# A minibinder for a hemerythrin-like domain

The target was a hemerythrin-like metal-binding domain protein from Burkholderiales.

Target sequence: MAANSEENFTWSDRFLIGHEAMDATHREFVDIVGAMLSAPDRELGRLLDTFADHAERHFEEERKSMLATDFPAAQCHIDEHSAVLASVHEVRALMAAGGNEATCRALARELSRWFSGHADYMDASLAQWLVKKRTGGIPVVLRRSKSPDAPVEPAQH

Starting binder: NNHSPEEQEKQKQKQKIRPEVMKLVVNIYSLIPDGDYETKRIIEELSKLFDEMPEEVKEKFKELLEKVKEAQ

Structure prediction before any mutation:
């Protein structure tokens, strides 16, 4: 975890949790929020809309996965997503009525402060759970950095 | 997560309140006049330091943010 990542919020391998689909989605989160932090005011409405669309899709896919696999921490995870989306939608409504670019940029800073911990403490746990359900409970170690090696293959018995 | 189990639990608790801080910051920023850069700067400094605050100070910070919201 990087205590000062809010000042320079750009993608790096430190964000990887080892689940390829989630890592790709998380990269988009970082890219969009990073753009919101540095963009001129006139771009913020468009960037916030882009972020909201991305977050809604990502959170819905995770919600489906958590409920379909009976993930034990599903409700806590869904509640955190819902709270973040509520703030995103509130700022979208404020900006649609005119102004509030400073509010939007403040939201982007809070999103950057929220993201790393959410990825490390909640999404990584979900990723490991989903792999476990796919392999019928066979232990698998997720890689946190890109590697040419394939994921663990199921044992033949 | 290169800290002791006790430090890891502290970081997890700090993470759980981030959405509440996000909500309060958004509410306060929507009420501050656009040209009041000093108030915005102070709130951003407090938000960056929020995880370092003792719990009783965090509660007073939340109370301050609500008061700024009510002063609208």

Every structure and binding outcome described here was predicted by computation rather than measured.

## The first helix and its neighbours

The first mutant was Gln11→Met + Tyr29→Asn. In the binder's first helix, Gln11 had grazed target Tyr121, while Tyr29 had lain against target Ala102, Thr103 and Ala106. According to the structural model, the pair left binding about the same, and the starting design remained the baseline. Met11 packed against Tyr121, but Asn29 kept only Thr103, and binder Arg18 lost its salt bridge to target Glu110. Gains and losses may have cancelled.

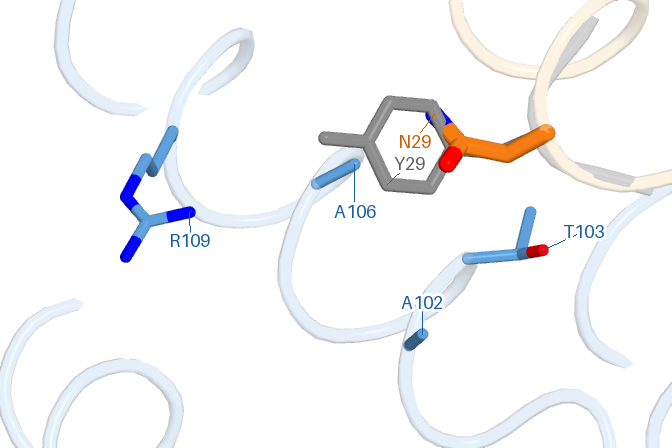
Tyr29→Asn near target Ala102, Thr103, Ala106 and Arg109, with the old side chain gray, the new one orange and target residues blue. Throughout, dashed lines are the polar contacts of just the one model drawn; some don't hold up in repeat predictions, and the text doesn't count them.

Asn27→Phe + Leu49→Asn changed a residue that brushed target Glu90 and a second-helix leucine without steady target contact. The model indicated a much weaker interface. No reliable pose emerged, perhaps because losing the leucine disturbed the binder's own packing.

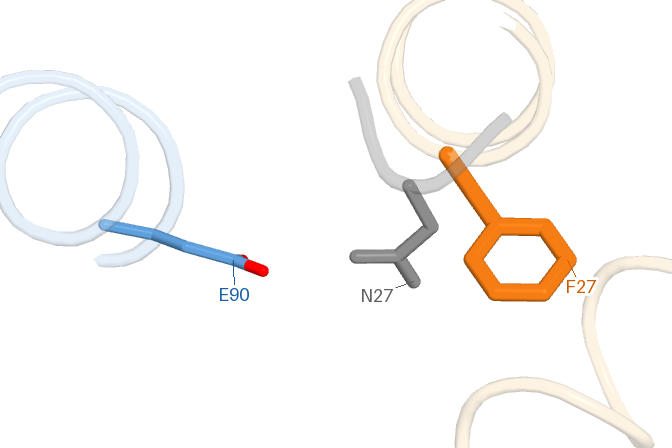
Asn27→Phe, overlaid on the baseline pose near target Glu90.

Tyr29→Lys + Ser47→Gly replaced the ring beside target Ala106 and a serine hydrogen-bonded to target Glu110. The mutant showed a large loss of predicted affinity. It could not be placed with confidence; glycine lacks the hydroxyl and may also have loosened the second helix.

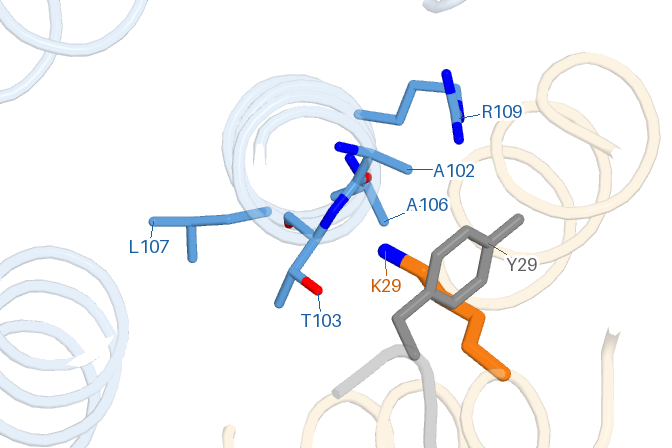
Tyr29→Lys, overlaid on the baseline pose near target Ala102, Thr103 and Ala106.

In Val26→Ile + Pro33→Asp, the valine had rested on target Val91 and Leu107, while the loop proline had no lasting partner. For this binder, the pair was predicted to help binding, and it became the baseline. Ile26 kept both contacts and added target Ser87, whereas Asp33 made none steadily. The extra carbon plausibly improved packing, although the two mutations were never separated.

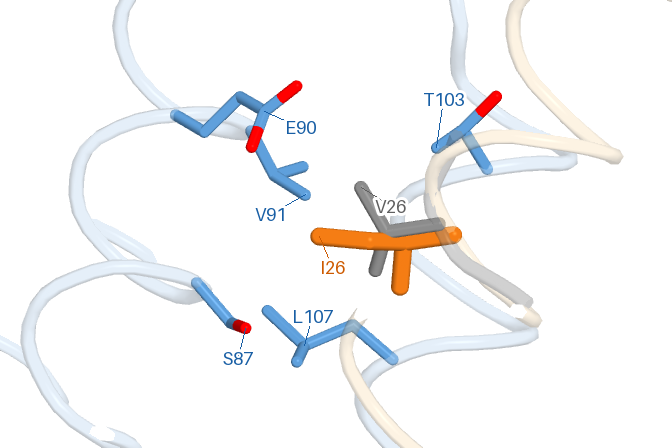
Val26→Ile among target Ser87, Val91 and Leu107.

## Around target Leu107 and Glu110

Gln8→Glu + Val25→Ile altered a glutamine with no steady contact and a valine lying against target Glu110. For modelled binding, the combination was very harmful. No dependable pose remained to show why.

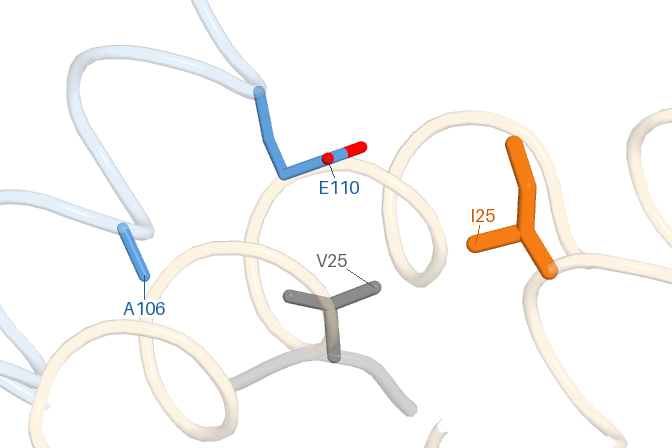
Val25→Ile, overlaid on the baseline pose near target Ala106 and Glu110.

Asn1→Gln + Val25→Ile paired the same valine mutation with one at the binder's unengaged N-terminus. According to the model, binding decreased sharply. The pose was again uncertain, and the shared mutation suggested that position 25 had little room for a larger side chain.

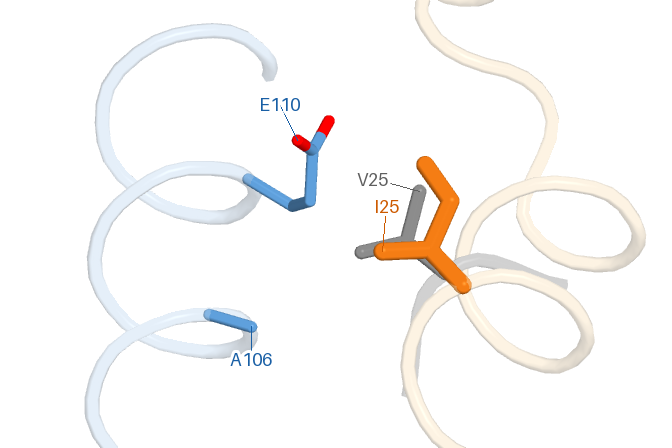
Val25→Ile beside target Ala106 and Glu110.

In Ile26→Phe + Lys48→Leu, the isoleucine had touched target Ser87, Val91 and Leu107, and the lysine target Arg113. The modelled interface weakened greatly. Without a trustworthy pose, crowding by the phenyl ring was only a plausible explanation.

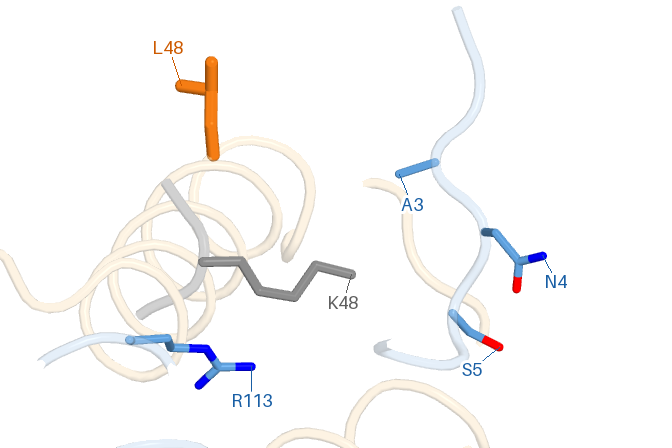
Lys48→Leu, overlaid on the baseline pose with target Ala3, Asn4, Ser5 and Arg113.

Tyr29→Trp + Ser47→Glu replaced two hydrogen-bonding residues: in this baseline, the tyrosine bonded to target Arg109 and the serine to target Glu110 and Arg113. Predicted affinity fell steeply. No clear pose formed; the larger ring may have fitted poorly, or the new carboxylate may have repelled Glu110.

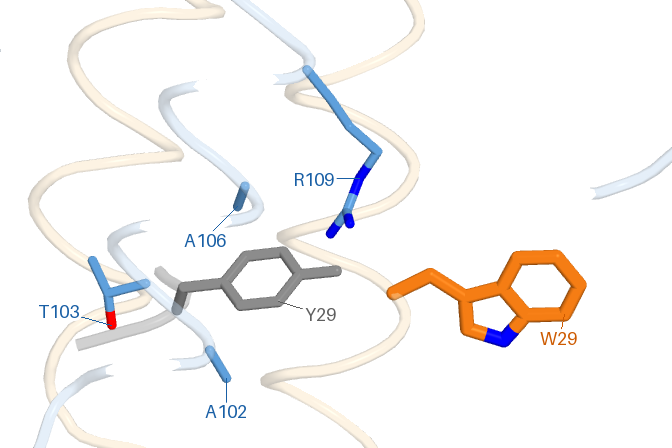
Tyr29→Trp, overlaid on the baseline pose near target Ala102, Thr103, Ala106 and Arg109.

Lys16→Trp + Tyr29→Lys changed a lysine without a steady partner and the same tyrosine. The pair was predicted to hinder binding severely. As in the earlier Lys29 mutant, placement was unreliable, consistent with a cost for trading the ring for a positive charge near target Arg109.

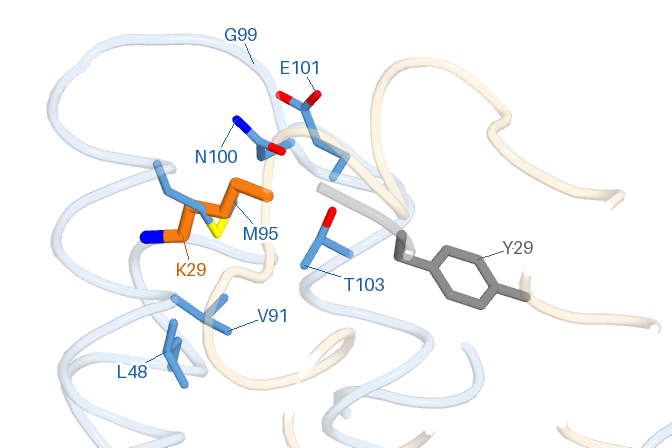
Tyr29→Lys, overlaid on the baseline pose with target Val91, Met95, Asn100 and Thr103.

## The Glu80 patch and the second helix

In Pro19→His + Lys23→Tyr, the proline had nestled against target Glu80, Val84 and Trp114, while the lysine skimmed target Ser87. For computed binding, the change was very harmful. The pose was unresolved, possibly because the aromatic rings were too bulky here.

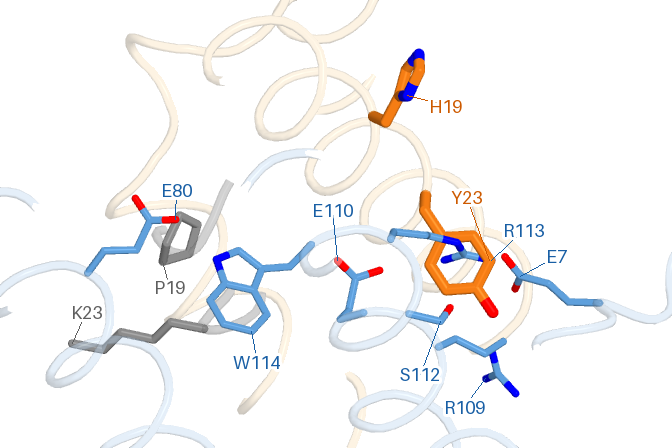
Pro19→His + Lys23→Tyr, overlaid on the baseline pose with target Glu80, Glu110, Arg113 and Trp114.

Gln11→Met + Lys40→Ala involved a glutamine now lacking steady contact and a lysine just reaching target Ala102. According to the structural model, binding decreased. Neither new residue engaged the target, but binder Gln15 lost target Glu80, binder Pro19 lost target Val84, and binder Arg18 lost its salt bridge. The effect therefore seemed indirect.

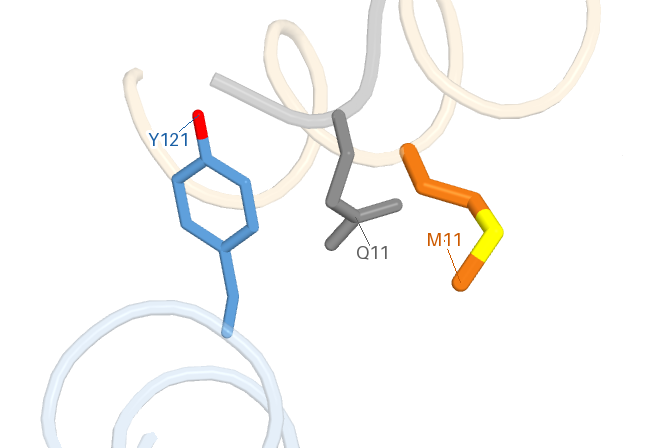
Gln11→Met near target Tyr121.

Lys40→Phe + Lys48→Glu replaced the lysines beside target Ala102 and Arg113, respectively. The model indicated a weaker interface. Neither replacement held a contact, and binder Glu44 lost its salt bridge to target Arg109. Nearby target arginines were apparently not enough to give an added acid a partner.

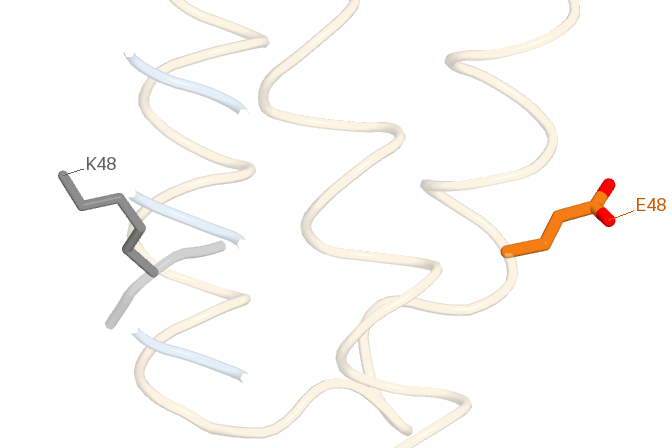
Lys48→Glu, with the old binder overlaid on the new pose and no target residue close enough to draw.

Gln8→Glu + Pro19→Thr revisited the unengaged glutamine and the proline against target Glu80, Val84 and Trp114. The mutant showed a large gain in predicted affinity and became the baseline. Glu8 formed a backbone hydrogen bond with target Tyr121, Thr19 packed against target Glu80 and Ala83, and binder Ile26 reached target Glu90. Removing a proline from within the helix may have let it seat better, though neither mutation was tested alone. The result also strengthened the case against Val25→Ile in the earlier Glu8 mutant.

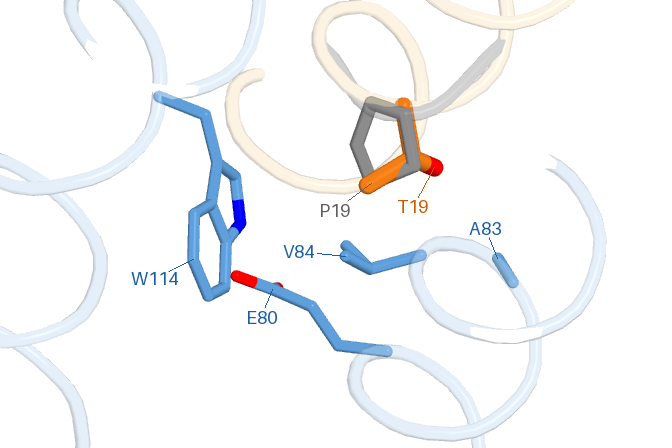
Pro19→Thr among target Glu80, Ala83, Val84 and Trp114.

In Tyr37→Phe + Lys48→Gln, the tyrosine had no steady partner and the lysine now only grazed target Arg113. The pair was predicted to hinder binding. Gln48 still grazed Arg113, while contacts shifted along the first helix, with binder Met22 losing target Ser87. These mixed changes offered no clear explanation.

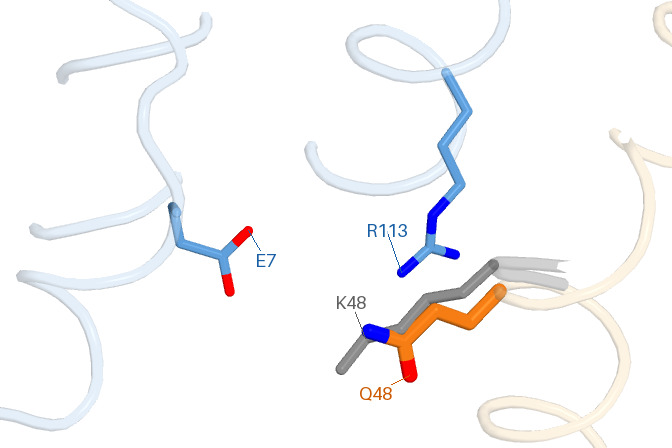
Lys48→Gln near target Glu7 and Arg113.

## The hydrophobic centre and its rim

In Met22→Phe + Ser30→Asn, the methionine had sat among target Val84, Ser87, Leu107, Glu110, Leu111 and Trp114; the serine had brushed target Leu94, Asn100 and Thr103. For modelled binding, the pair was very harmful. No convincing pose survived, perhaps because a rigid ring could not follow a pocket suited to flexible methionine.

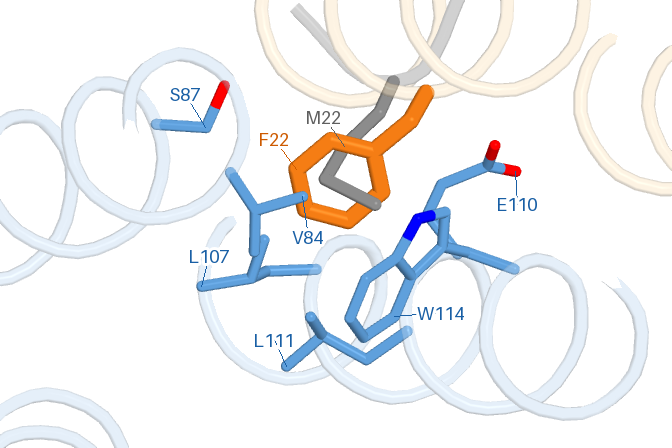
Met22→Phe, overlaid on the baseline pose among target Val84, Leu107, Leu111 and Trp114.

Ile26→Phe + Tyr29→Pro changed the isoleucine on target Val91 and Leu107 and the tyrosine bonded to target Arg109. According to the model, binding decreased greatly. The binder adopted a different pose, with Phe26 in the pocket its Met22 had occupied and Pro29 without steady contact. Both ring bulk and helix distortion by proline could have contributed.

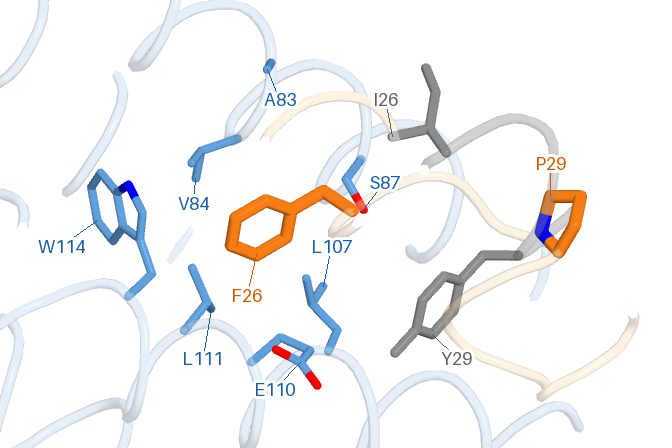
Ile26→Phe + Tyr29→Pro, with the old binder overlaid on the new pose near target Val84, Ser87, Leu107 and Trp114.

Arg18→Val + Ile26→Leu altered that isoleucine and an arginine that bridged to target Glu110 while lying against target Arg113 and Trp114. The predicted interface was far weaker. Its geometry was uncertain, but valine could not supply the salt bridge, and leucine's different branching may have fitted less well.

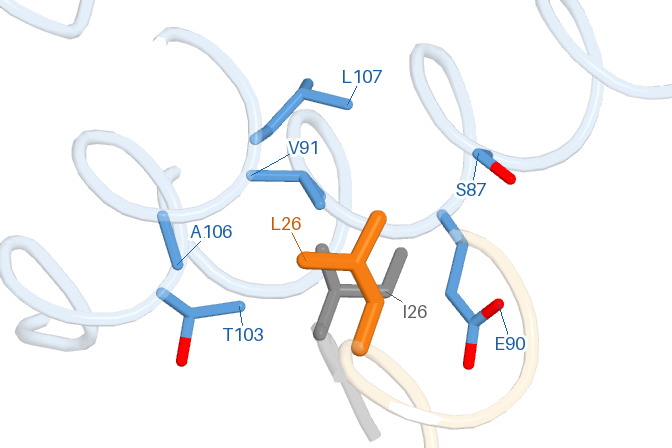
Ile26→Leu among target Ser87, Glu90, Val91 and Leu107.

Glu8→Tyr + Ser30→Thr replaced the residue hydrogen-bonded to target Tyr121 and the serine skimming target Leu94. The mutant showed a large loss of predicted affinity. Thr30 packed against Leu94, but Tyr8 made only glancing contacts. Binder Thr19 lost target Glu80, and binder Ile26 traded target Ser87 and Glu90 for Thr103 and Ala106, suggesting that the helix had shifted.

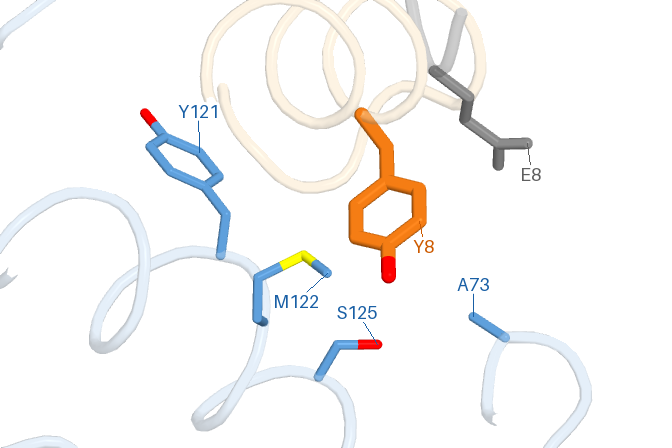
Glu8→Tyr near target Ala73, Tyr121, Met122 and Ser125.

## The whole interface

The best design carried Gln8→Glu + Pro19→Thr + Val26→Ile + Pro33→Asp. It was predicted to bind far better than the start, with a confidently modelled interface.

Final binder: NNHSPEEEEKQKQKQKIRTEVMKLVINIYSLIDDGDYETKRIIEELSKLFDEMPEEVKEKFKELLEKVKEAQ

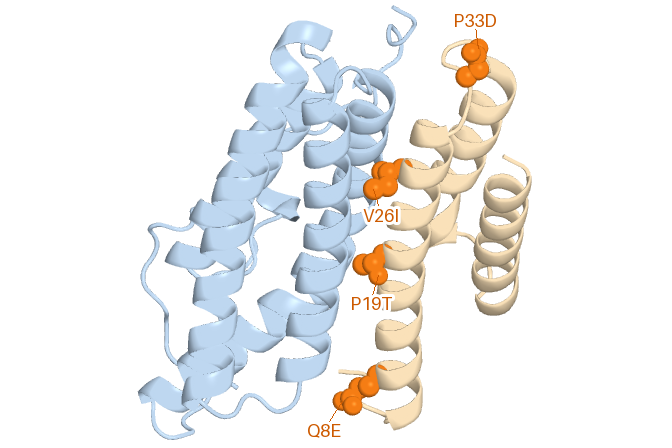
The final complex, with the target pale blue, the binder pale orange and side chains that differ from the start as orange spheres.

The predictions favored a first helix with flexible Met22 in the target's hydrophobic pocket, compact Val25 and branched Ile26 beside it, and Tyr29 providing both packing and a hydrogen bond. Toward the binder's N-terminus, they favored small Thr19 together with Glu8, while binder Gln15 hydrogen-bonded to target Glu80. Complementary polar groups completed the site: binder Arg18 paired with target Glu110, binder Glu44 with target Arg109 and Arg113, and binder Ser47 with target Glu110 and Arg113.

The predictions disfavored mutants with rings at binder positions 19, 22 or 26, isoleucine at 25, lysine, tryptophan or proline at 29, or replacements for Arg18, Ser47 or Lys48. Because mutations always came in pairs, these preferences remained inferences, best supported where a mutation recurred with different partners.